The target is a DUF1476 domain-containing protein from Alphaproteobacteria.

Target sequence: MKHATASSTAPASGIDADPRDNVIAYRNMLAGLWASRLMQIPDDAIQSYVAAVHQADLGEPRCDGVVEKLFGDLNRCGVSISREEVRRKLCEFHSRAIMQTRETD

Starting minibinder sequence: NKEAKKRRELRKEAALNILFMRFLKKAIKNGEASKEEVEELYESIKSFYRSLRKKISGKDKKKLEKAFKELAEVAEKFLAQ

Folding the sequences together gives this model.
Amino acid sequence: MKHATASSTAPASGIDADPRDNVIAYRNMLAGLWASRLMQIPDDAIQSYVAAVHQADLGEPRCDGVVEKLFGDLNRCGVSISREEVRRKLCEFHSRAIMQTRETD
Amino acid sequence: NKEAKKRRELRKEAALNILFMRFLKKAIKNGEASKEEVEELYESIKSFYRSLRKKISGKDKKKLEKAFKELAEVAEKFLAQ
Repeated sequence: MKHATASSTAPASGIDADPRDNVIAYRNMLAGLWASRLMQIPDDAIQSYVAAVHQADLGEPRCDGVVEKLFGDLNRCGVSISREEVRRKLCEFHSRAIMQTRETD
Repeated sequence: NKEAKKRRELRKEAALNILFMRFLKKAIKNGEASKEEVEELYESIKSFYRSLRKKISGKDKKKLEKAFKELAEVAEKFLAQ
């Protein structure tokens, strides 16, 4: 599989999108859930926040959009955290997403 | 158009919900998720599903319901152990 054809996270081809995009979406879900708990977002609003986190990933190289959104939202809500700490959490969630979605033989 | 924009956003949320369902199902089958992780993630995904199924209809709703049924079968069996 070649990465050269499309770098977009827009699954216009439907729900059965590229597996790599699926790992990133799962990572973003974990990150959004983590941040929503720190900010005490009500249960009925968590889904919209997770979707907004995933939207922040679009159009940006790598995960910079997600880092900036999480950092900004958390600090605006009074949760003291650095960009470096947010990036470390994203790396943790990325490793978990890869591990939990890998093929078993 | 306000209605068209809302429909696009709901389709995006539904697509994400289905992806989360597939990933959790796979994680359970792979033995890579603890009981605590499954309990936590399944409840979150279920909450998203309940909200979304009220707002969508037609083929999108059927796809969402099918994906959830498949996850629920695996997750509930796992959690009942």

All structures and binding effects described here are model predictions, and none is an experimental finding.

## Variant 1: Phe20Val

Phe20, in the binder's first helix, rests against target Met29 and Val50. With valine there, predicted binding is reduced, and the starting sequence remains the working design. The model cannot place the variant confidently on the target. Valine is hydrophobic too, but probably too short to fill the space the ring occupied.

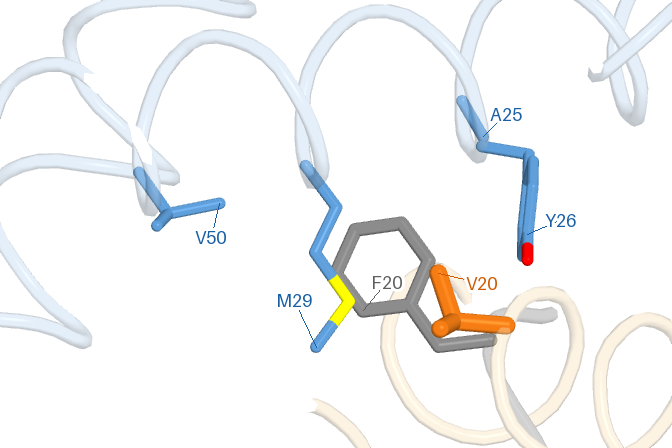
Phe20Val near target Met29 and Val50, with the old side chain in gray, the new one in orange and target residues in blue. In every panel, a dashed line is a polar contact in that particular model; some don't hold up in repeat predictions, and the text doesn't count them.

## Variant 2: Glu9Tyr

Binder Glu9, earlier in the same helix, has no consistent contact with the target. Computed binding goes down with tyrosine, so Glu9 stays. No reliable pose emerges, and the contacts do not explain the loss.

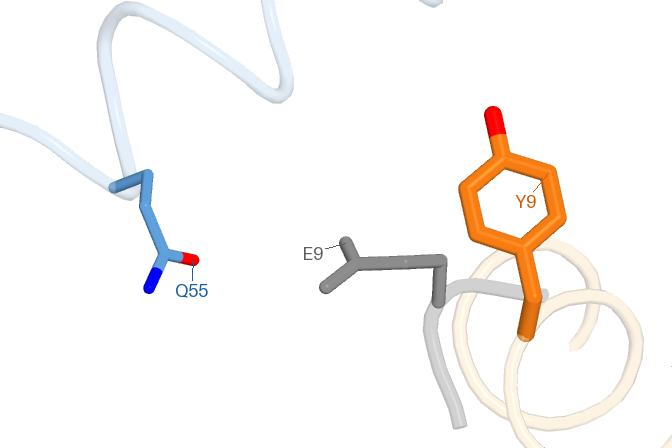
Glu9Tyr with target Gln55.

## Variant 3: Leu19Phe

Leu19, also in the first helix, only grazes target Ile15, Asn22 and Ala25. The modelled interface deteriorates sharply with phenylalanine, and the mutation is dropped. The complex has no dependable arrangement to inspect, but a large, rigid ring may crowd a spot where leucine already reaches the target.

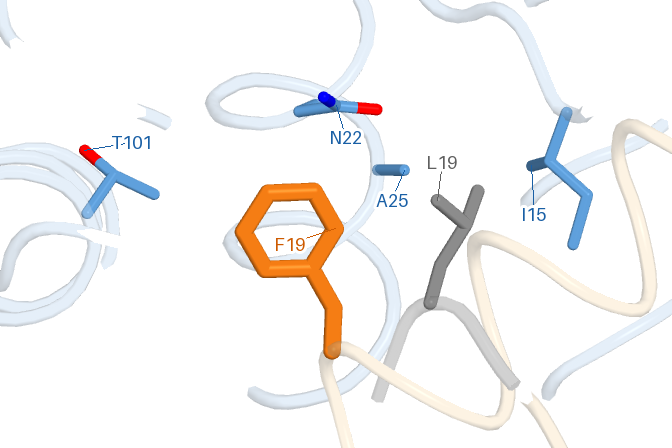
Leu19Phe beside target Ile15, Asn22 and Ala25.

## Variant 4: Phe23Tyr/Lys26Arg

In the binder's first helix, Phe23 lies against target Asn22, Tyr26 and Thr101, while Lys26 touches target Thr101 and forms a salt bridge with Glu103. The double mutant is less likely to bind, by the model, and is set aside. Its position on the target is uncertain. Both replacements keep much of the original chemistry while adding bulk, which may be the trouble, though either could be responsible.

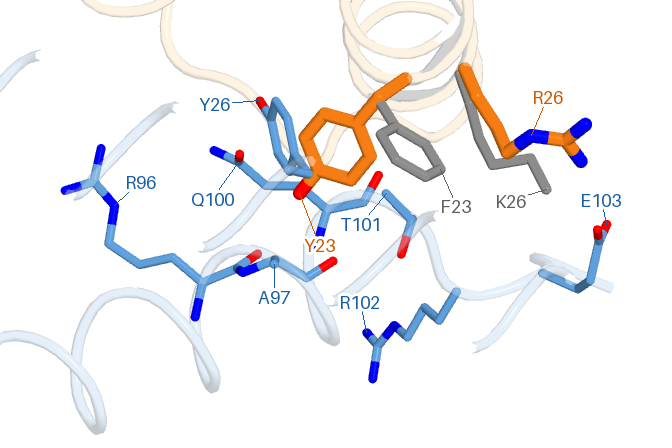
Phe23Tyr/Lys26Arg laid onto the earlier design's pose, with target Tyr26, Gln100, Thr101 and Glu103.

## Variant 5: Phe20Leu/Leu52Thr

Binder Phe20 contacts target Met29 and Val50, and Leu52, in the second helix, brushes target Gln47. Predicted binding falls, and neither mutation is kept. The model finds no convincing complex. Losing the ring at position 20 would fit the valine result, but threonine also removes hydrophobic surface and favors helices less than leucine does.

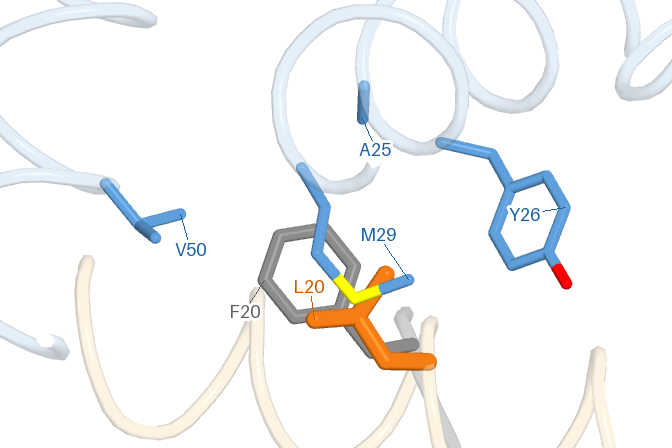
Phe20Leu near target Met29 and Val50.

## Variant 6: Phe20Tyr/Glu32Gln

This variant adds a hydroxyl to the binder ring that sits on target Met29 and Val50. It also neutralizes Glu32, in the loop between the binder's first two helices, which touches target Met99 and Gln100 and pairs with Arg102. The modelled interface improves, and this becomes the working design.

Tyr20 keeps the old contacts and also reaches target His54, to which it hydrogen bonds. Gln32 stays against target Gln100 but loses Met99 and the salt bridge, while binder Leu19 settles onto target Ala25. A ring with a polar tip plausibly suits a hydrophobic patch bordered by histidine, although the two mutations cannot be credited separately.

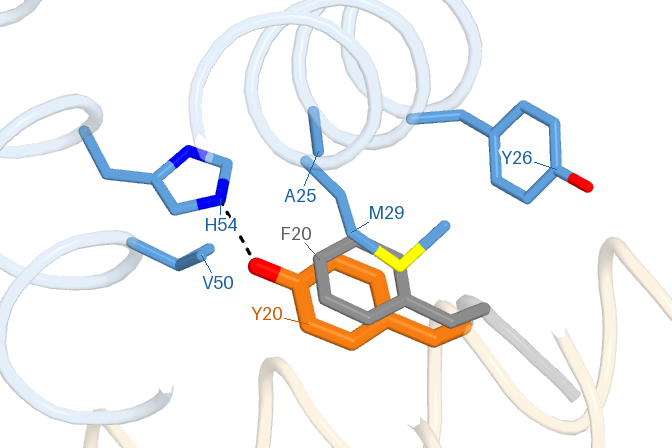
Phe20Tyr with target Met29, Val50 and His54.

## Variant 7: Glu37Pro

Glu37, early in the binder's second helix, makes a salt bridge with target Arg96 and a hydrogen bond to Gln100. Proline lowers computed binding, so the glutamate is retained.

Pro37 has no lasting contact with the target. Binder Leu41 gains target Tyr26, and the backbone of binder Phe48 hydrogen bonds to target Gln47, while binder Leu19 loses its packing on target Ala25. The missing polar interactions are the likely cost, and proline may also disturb the helix.

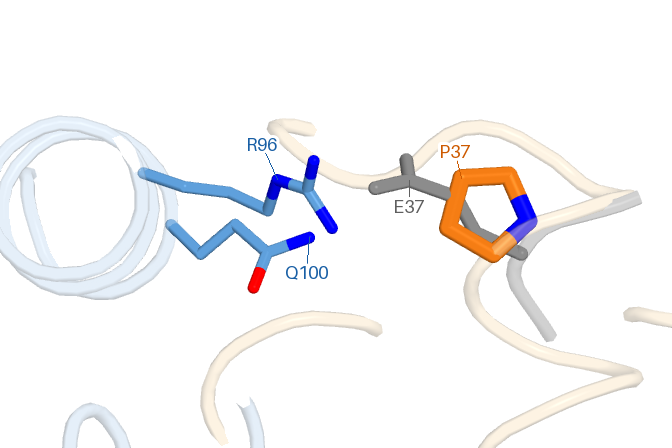
Glu37Pro facing target Arg96 and Gln100.

## Variant 8: Leu19Val

In the working design, binder Leu19 sits against target Ile15, Asn22 and Ala25. With valine, predicted binding is improved, and the mutation is carried forward.

Val19 keeps Ile15 and Asn22 but no longer reaches Ala25. On the binder's second helix, Ser44 gains a hydrogen bond to target Arg37 and Phe48 meets target Leu33. Taken with the phenylalanine result, this suggests that room is limited here and a shorter side chain lets the binder seat better.

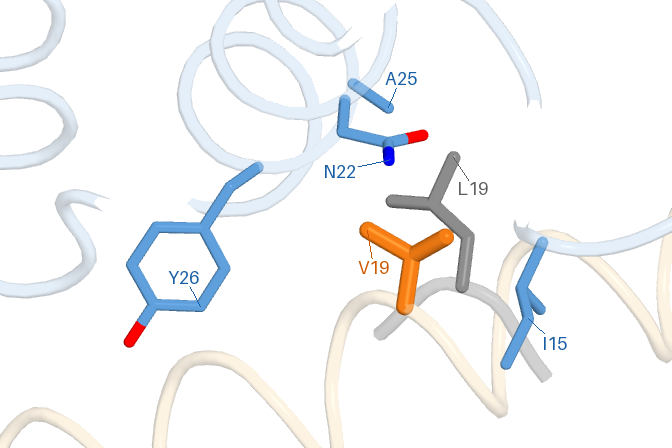
Leu19Val beside target Ile15, Asn22 and Ala25.

## Variant 9: Tyr20Leu/Arg22Lys

Binder Tyr20 leans on target Met29 and hydrogen bonds to His54, whereas nearby binder Arg22 only skims target Ile15. Computed binding goes down steeply, and the working design stands. No trustworthy pose is found. Removing the ring and its hydroxyl seems a likelier cause than exchanging one peripheral positive residue for another, but this variant does not separate them.

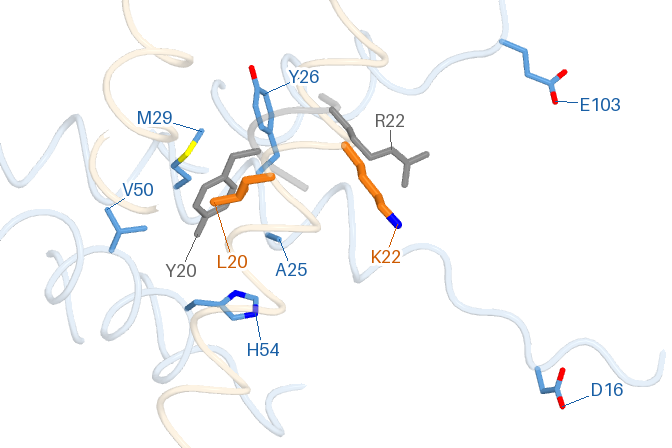
Tyr20Leu/Arg22Lys with target residues including Asp16, Met29, His54 and Glu103.

## Variant 10: Tyr20Gly/Glu40Gln

Here the binder loses the whole side chain that meets target Met29 and His54, along with the charge on Glu40, a second-helix residue now only lightly touching target Arg37. By the model, this variant is far less likely to bind, and it is discarded. Its placement is unresolved. Glycine is the main suspect, since it would leave the hydrophobic patch uncovered and tends to loosen helices.

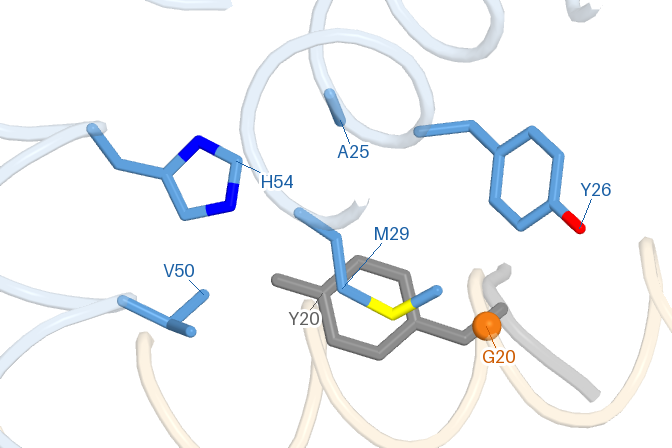
Tyr20Gly near target Met29, Val50 and His54.

## Variant 11: Lys26Trp

At this stage, binder Lys26 makes only glancing contact with target Gln100, Thr101 and Glu103. Tryptophan greatly reduces predicted binding, so lysine stays. The model settles on no clear pose. A flexible, positive side chain probably suits the target's polar, acidic tail better than a bulky indole. Even light contacts evidently do not make a position free to change.

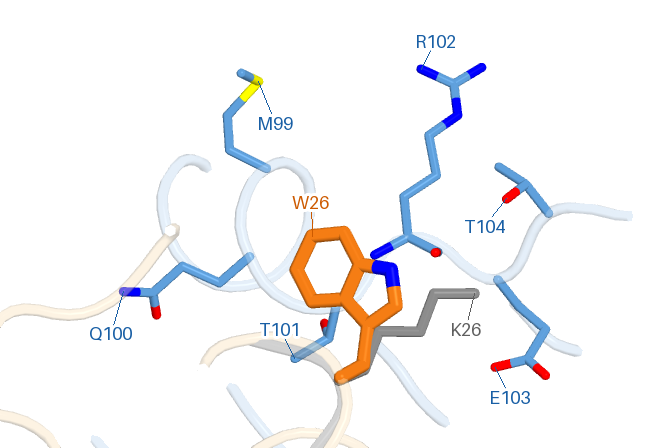
Lys26Trp laid onto the earlier design's pose, with target Gln100, Thr101 and Glu103.

## Variant 12: Gln32Tyr/Glu40Gln

Gln32, in the binder's loop, rests on target Gln100 and shares a backbone hydrogen bond with it, while binder Glu40 grazes target Arg37. Predicted binding is essentially unchanged, and the working design is kept.

Tyr32 lies against target Met99 and Gln100 without that hydrogen bond, and Gln40 still grazes Arg37. The added packing may offset the lost bond. The result also makes Glu40Gln a less likely cause of the drop in variant 10.

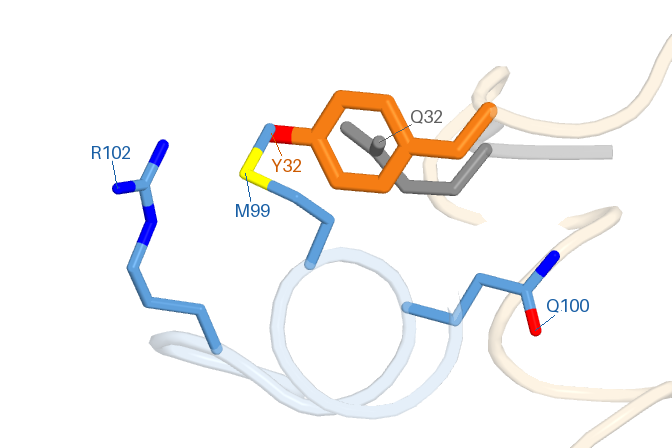
Gln32Tyr next to target Met99, Gln100 and Arg102.

## Variant 13: Phe23Thr

Binder Phe23 now spreads across target Asn22, Val23, Tyr26 and Thr101. Computed binding goes up with threonine, which joins the working design.

Thr23 retains only the Tyr26 contact. The backbone of binder Phe48 gains a hydrogen bond to target Gln47, and binder Tyr20 loses its bond to target His54, which therefore appears dispensable. The contacts alone do not account for the gain. Perhaps the ring was slightly too large for this partly polar site, which would fit the loss in the variant carrying Tyr23.

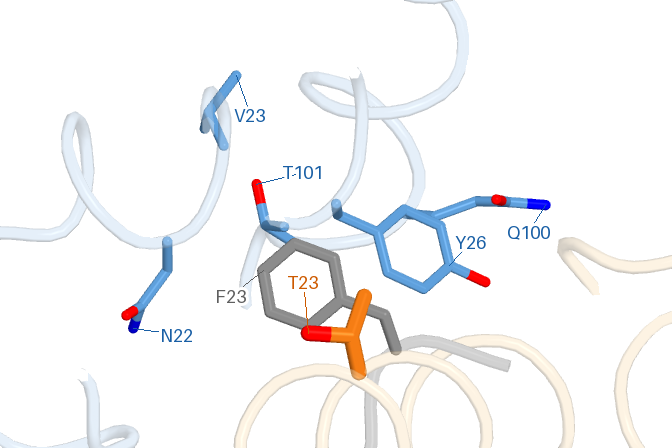
Phe23Thr with target Asn22, Val23, Tyr26 and Thr101.

## Variant 14: Phe48Met

Phe48, in the binder's second helix, contacts target Ile46, Gln47 and Val50, and its backbone hydrogen bonds to Gln47. The methionine variant is more likely to bind, by the model, and takes over as the working design.

Met48 keeps that packing, without the backbone bond, and extends to target Met29 and Leu33. Target Gln47 gains contact with binder Leu52 and now hydrogen bonds to binder Glu13 instead of simply touching it. Binder Arg22 comes away from target Ile15. A flexible hydrophobic chain probably follows this largely nonpolar pocket better than a flat ring.

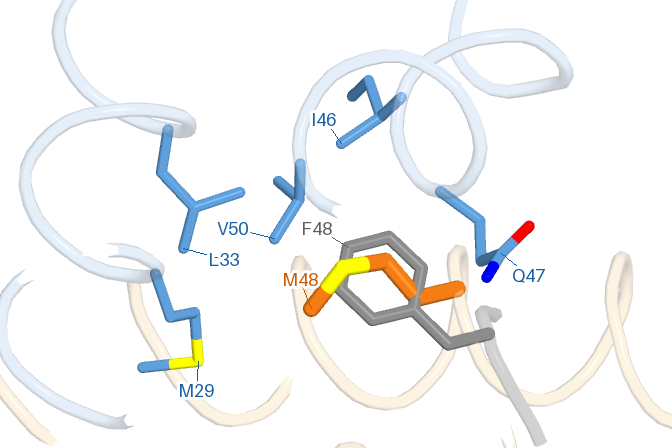
Phe48Met among target Met29, Leu33, Ile46, Gln47 and Val50.

## Variant 15: Ile45Arg

Ile45, one helical turn before binder Met48, presses on target Met29. With arginine the modelled interface deteriorates badly, and isoleucine is retained. No credible complex is produced. The likely problem is burying a long, charged side chain in the hydrophobic center of the interface.

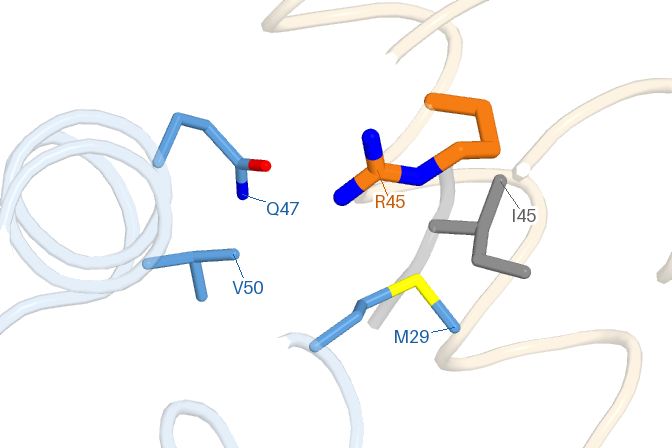
Ile45Arg near target Met29, Gln47 and Val50.

## Variant 16: Leu41Asn

Leu41, another turn back along the binder's second helix, touches target Leu30. Asparagine leaves computed binding about level and is not adopted.

Asn41 gives up Leu30 and hydrogen bonds to target Arg37, while binder Asn30 loses its hydrogen bond to target Thr104. This position seems to lie on the rim of the hydrophobic patch, where either kind of side chain can find a partner.

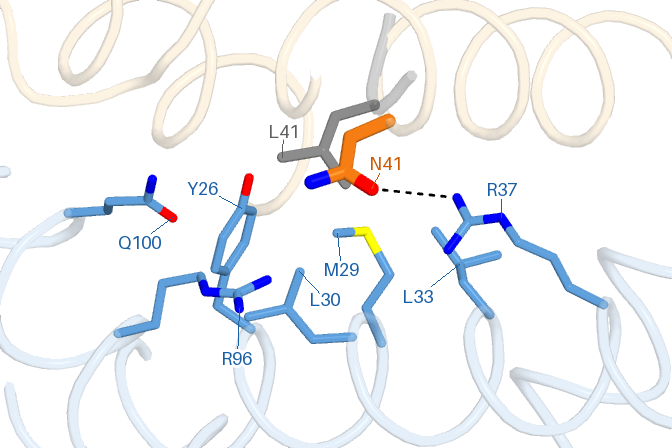
Leu41Asn with target Leu30, Leu33 and Arg37.

## Variant 17: Glu40Gln

Binder Glu40, still in marginal contact with target Arg37, is now mutated alone. Predicted binding hardly moves, so the working design stays as it is. Gln40 has no persistent target contact. The salt bridge that Glu40 made in the starting design had already faded, so there was probably little to lose.

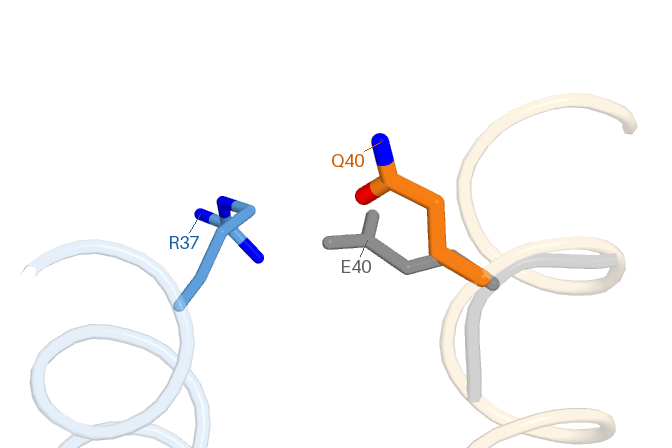
Glu40Gln with target Arg37.

## What the predictions favor

The best design overall is variant 14, carrying Leu19Val/Phe20Tyr/Phe23Thr/Glu32Gln/Phe48Met. Its predicted binding is far better than the starting design's, and the model is confident in its interface.

Final sequence: NKEAKKRRELRKEAALNIVYMRTLKKAIKNGQASKEEVEELYESIKSMYRSLRKKISGKDKKKLEKAFKELAEVAEKFLAQ

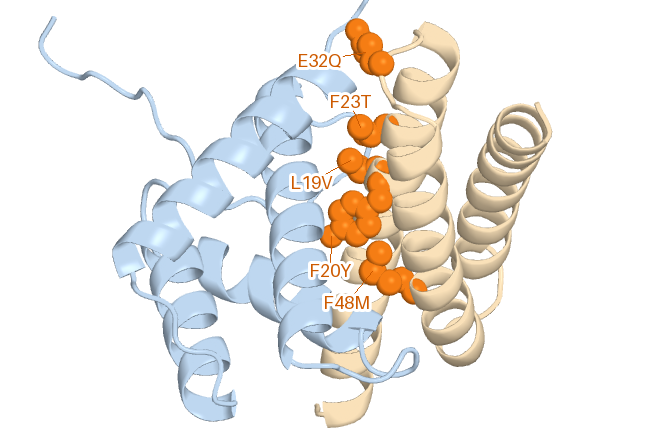
The whole final complex, with the target in pale blue, the binder in pale orange and side chains that differ from the start as orange spheres.

The predictions favor a hydrophobic center built around target Met29, Leu33, Ile46 and Val50. The binder covers it with an aromatic ring at position 20, isoleucine at 45 and flexible methionine at 48. Alongside, compact residues do best: binder Val19 against target Asn22, and binder Thr23 against target Tyr26, Gln100 and Thr101.

Polar contacts surround that center. Binder Glu37 pairs with target Arg96 and Gln100, and binder Lys26 with target Glu103, and replacing either lowered predicted binding. Binder Glu13, Asn30 and Ser44 hydrogen bond to target Gln47, Thr104 and Arg37 respectively, though none was mutated. Binder positions 32, 40 and 41 tolerate the replacements tried.

The changes to avoid, by the model, are loss of the ring at binder position 20, added bulk at 19 or 26, arginine at 45, proline at 37 and, for reasons unclear, tyrosine at 9.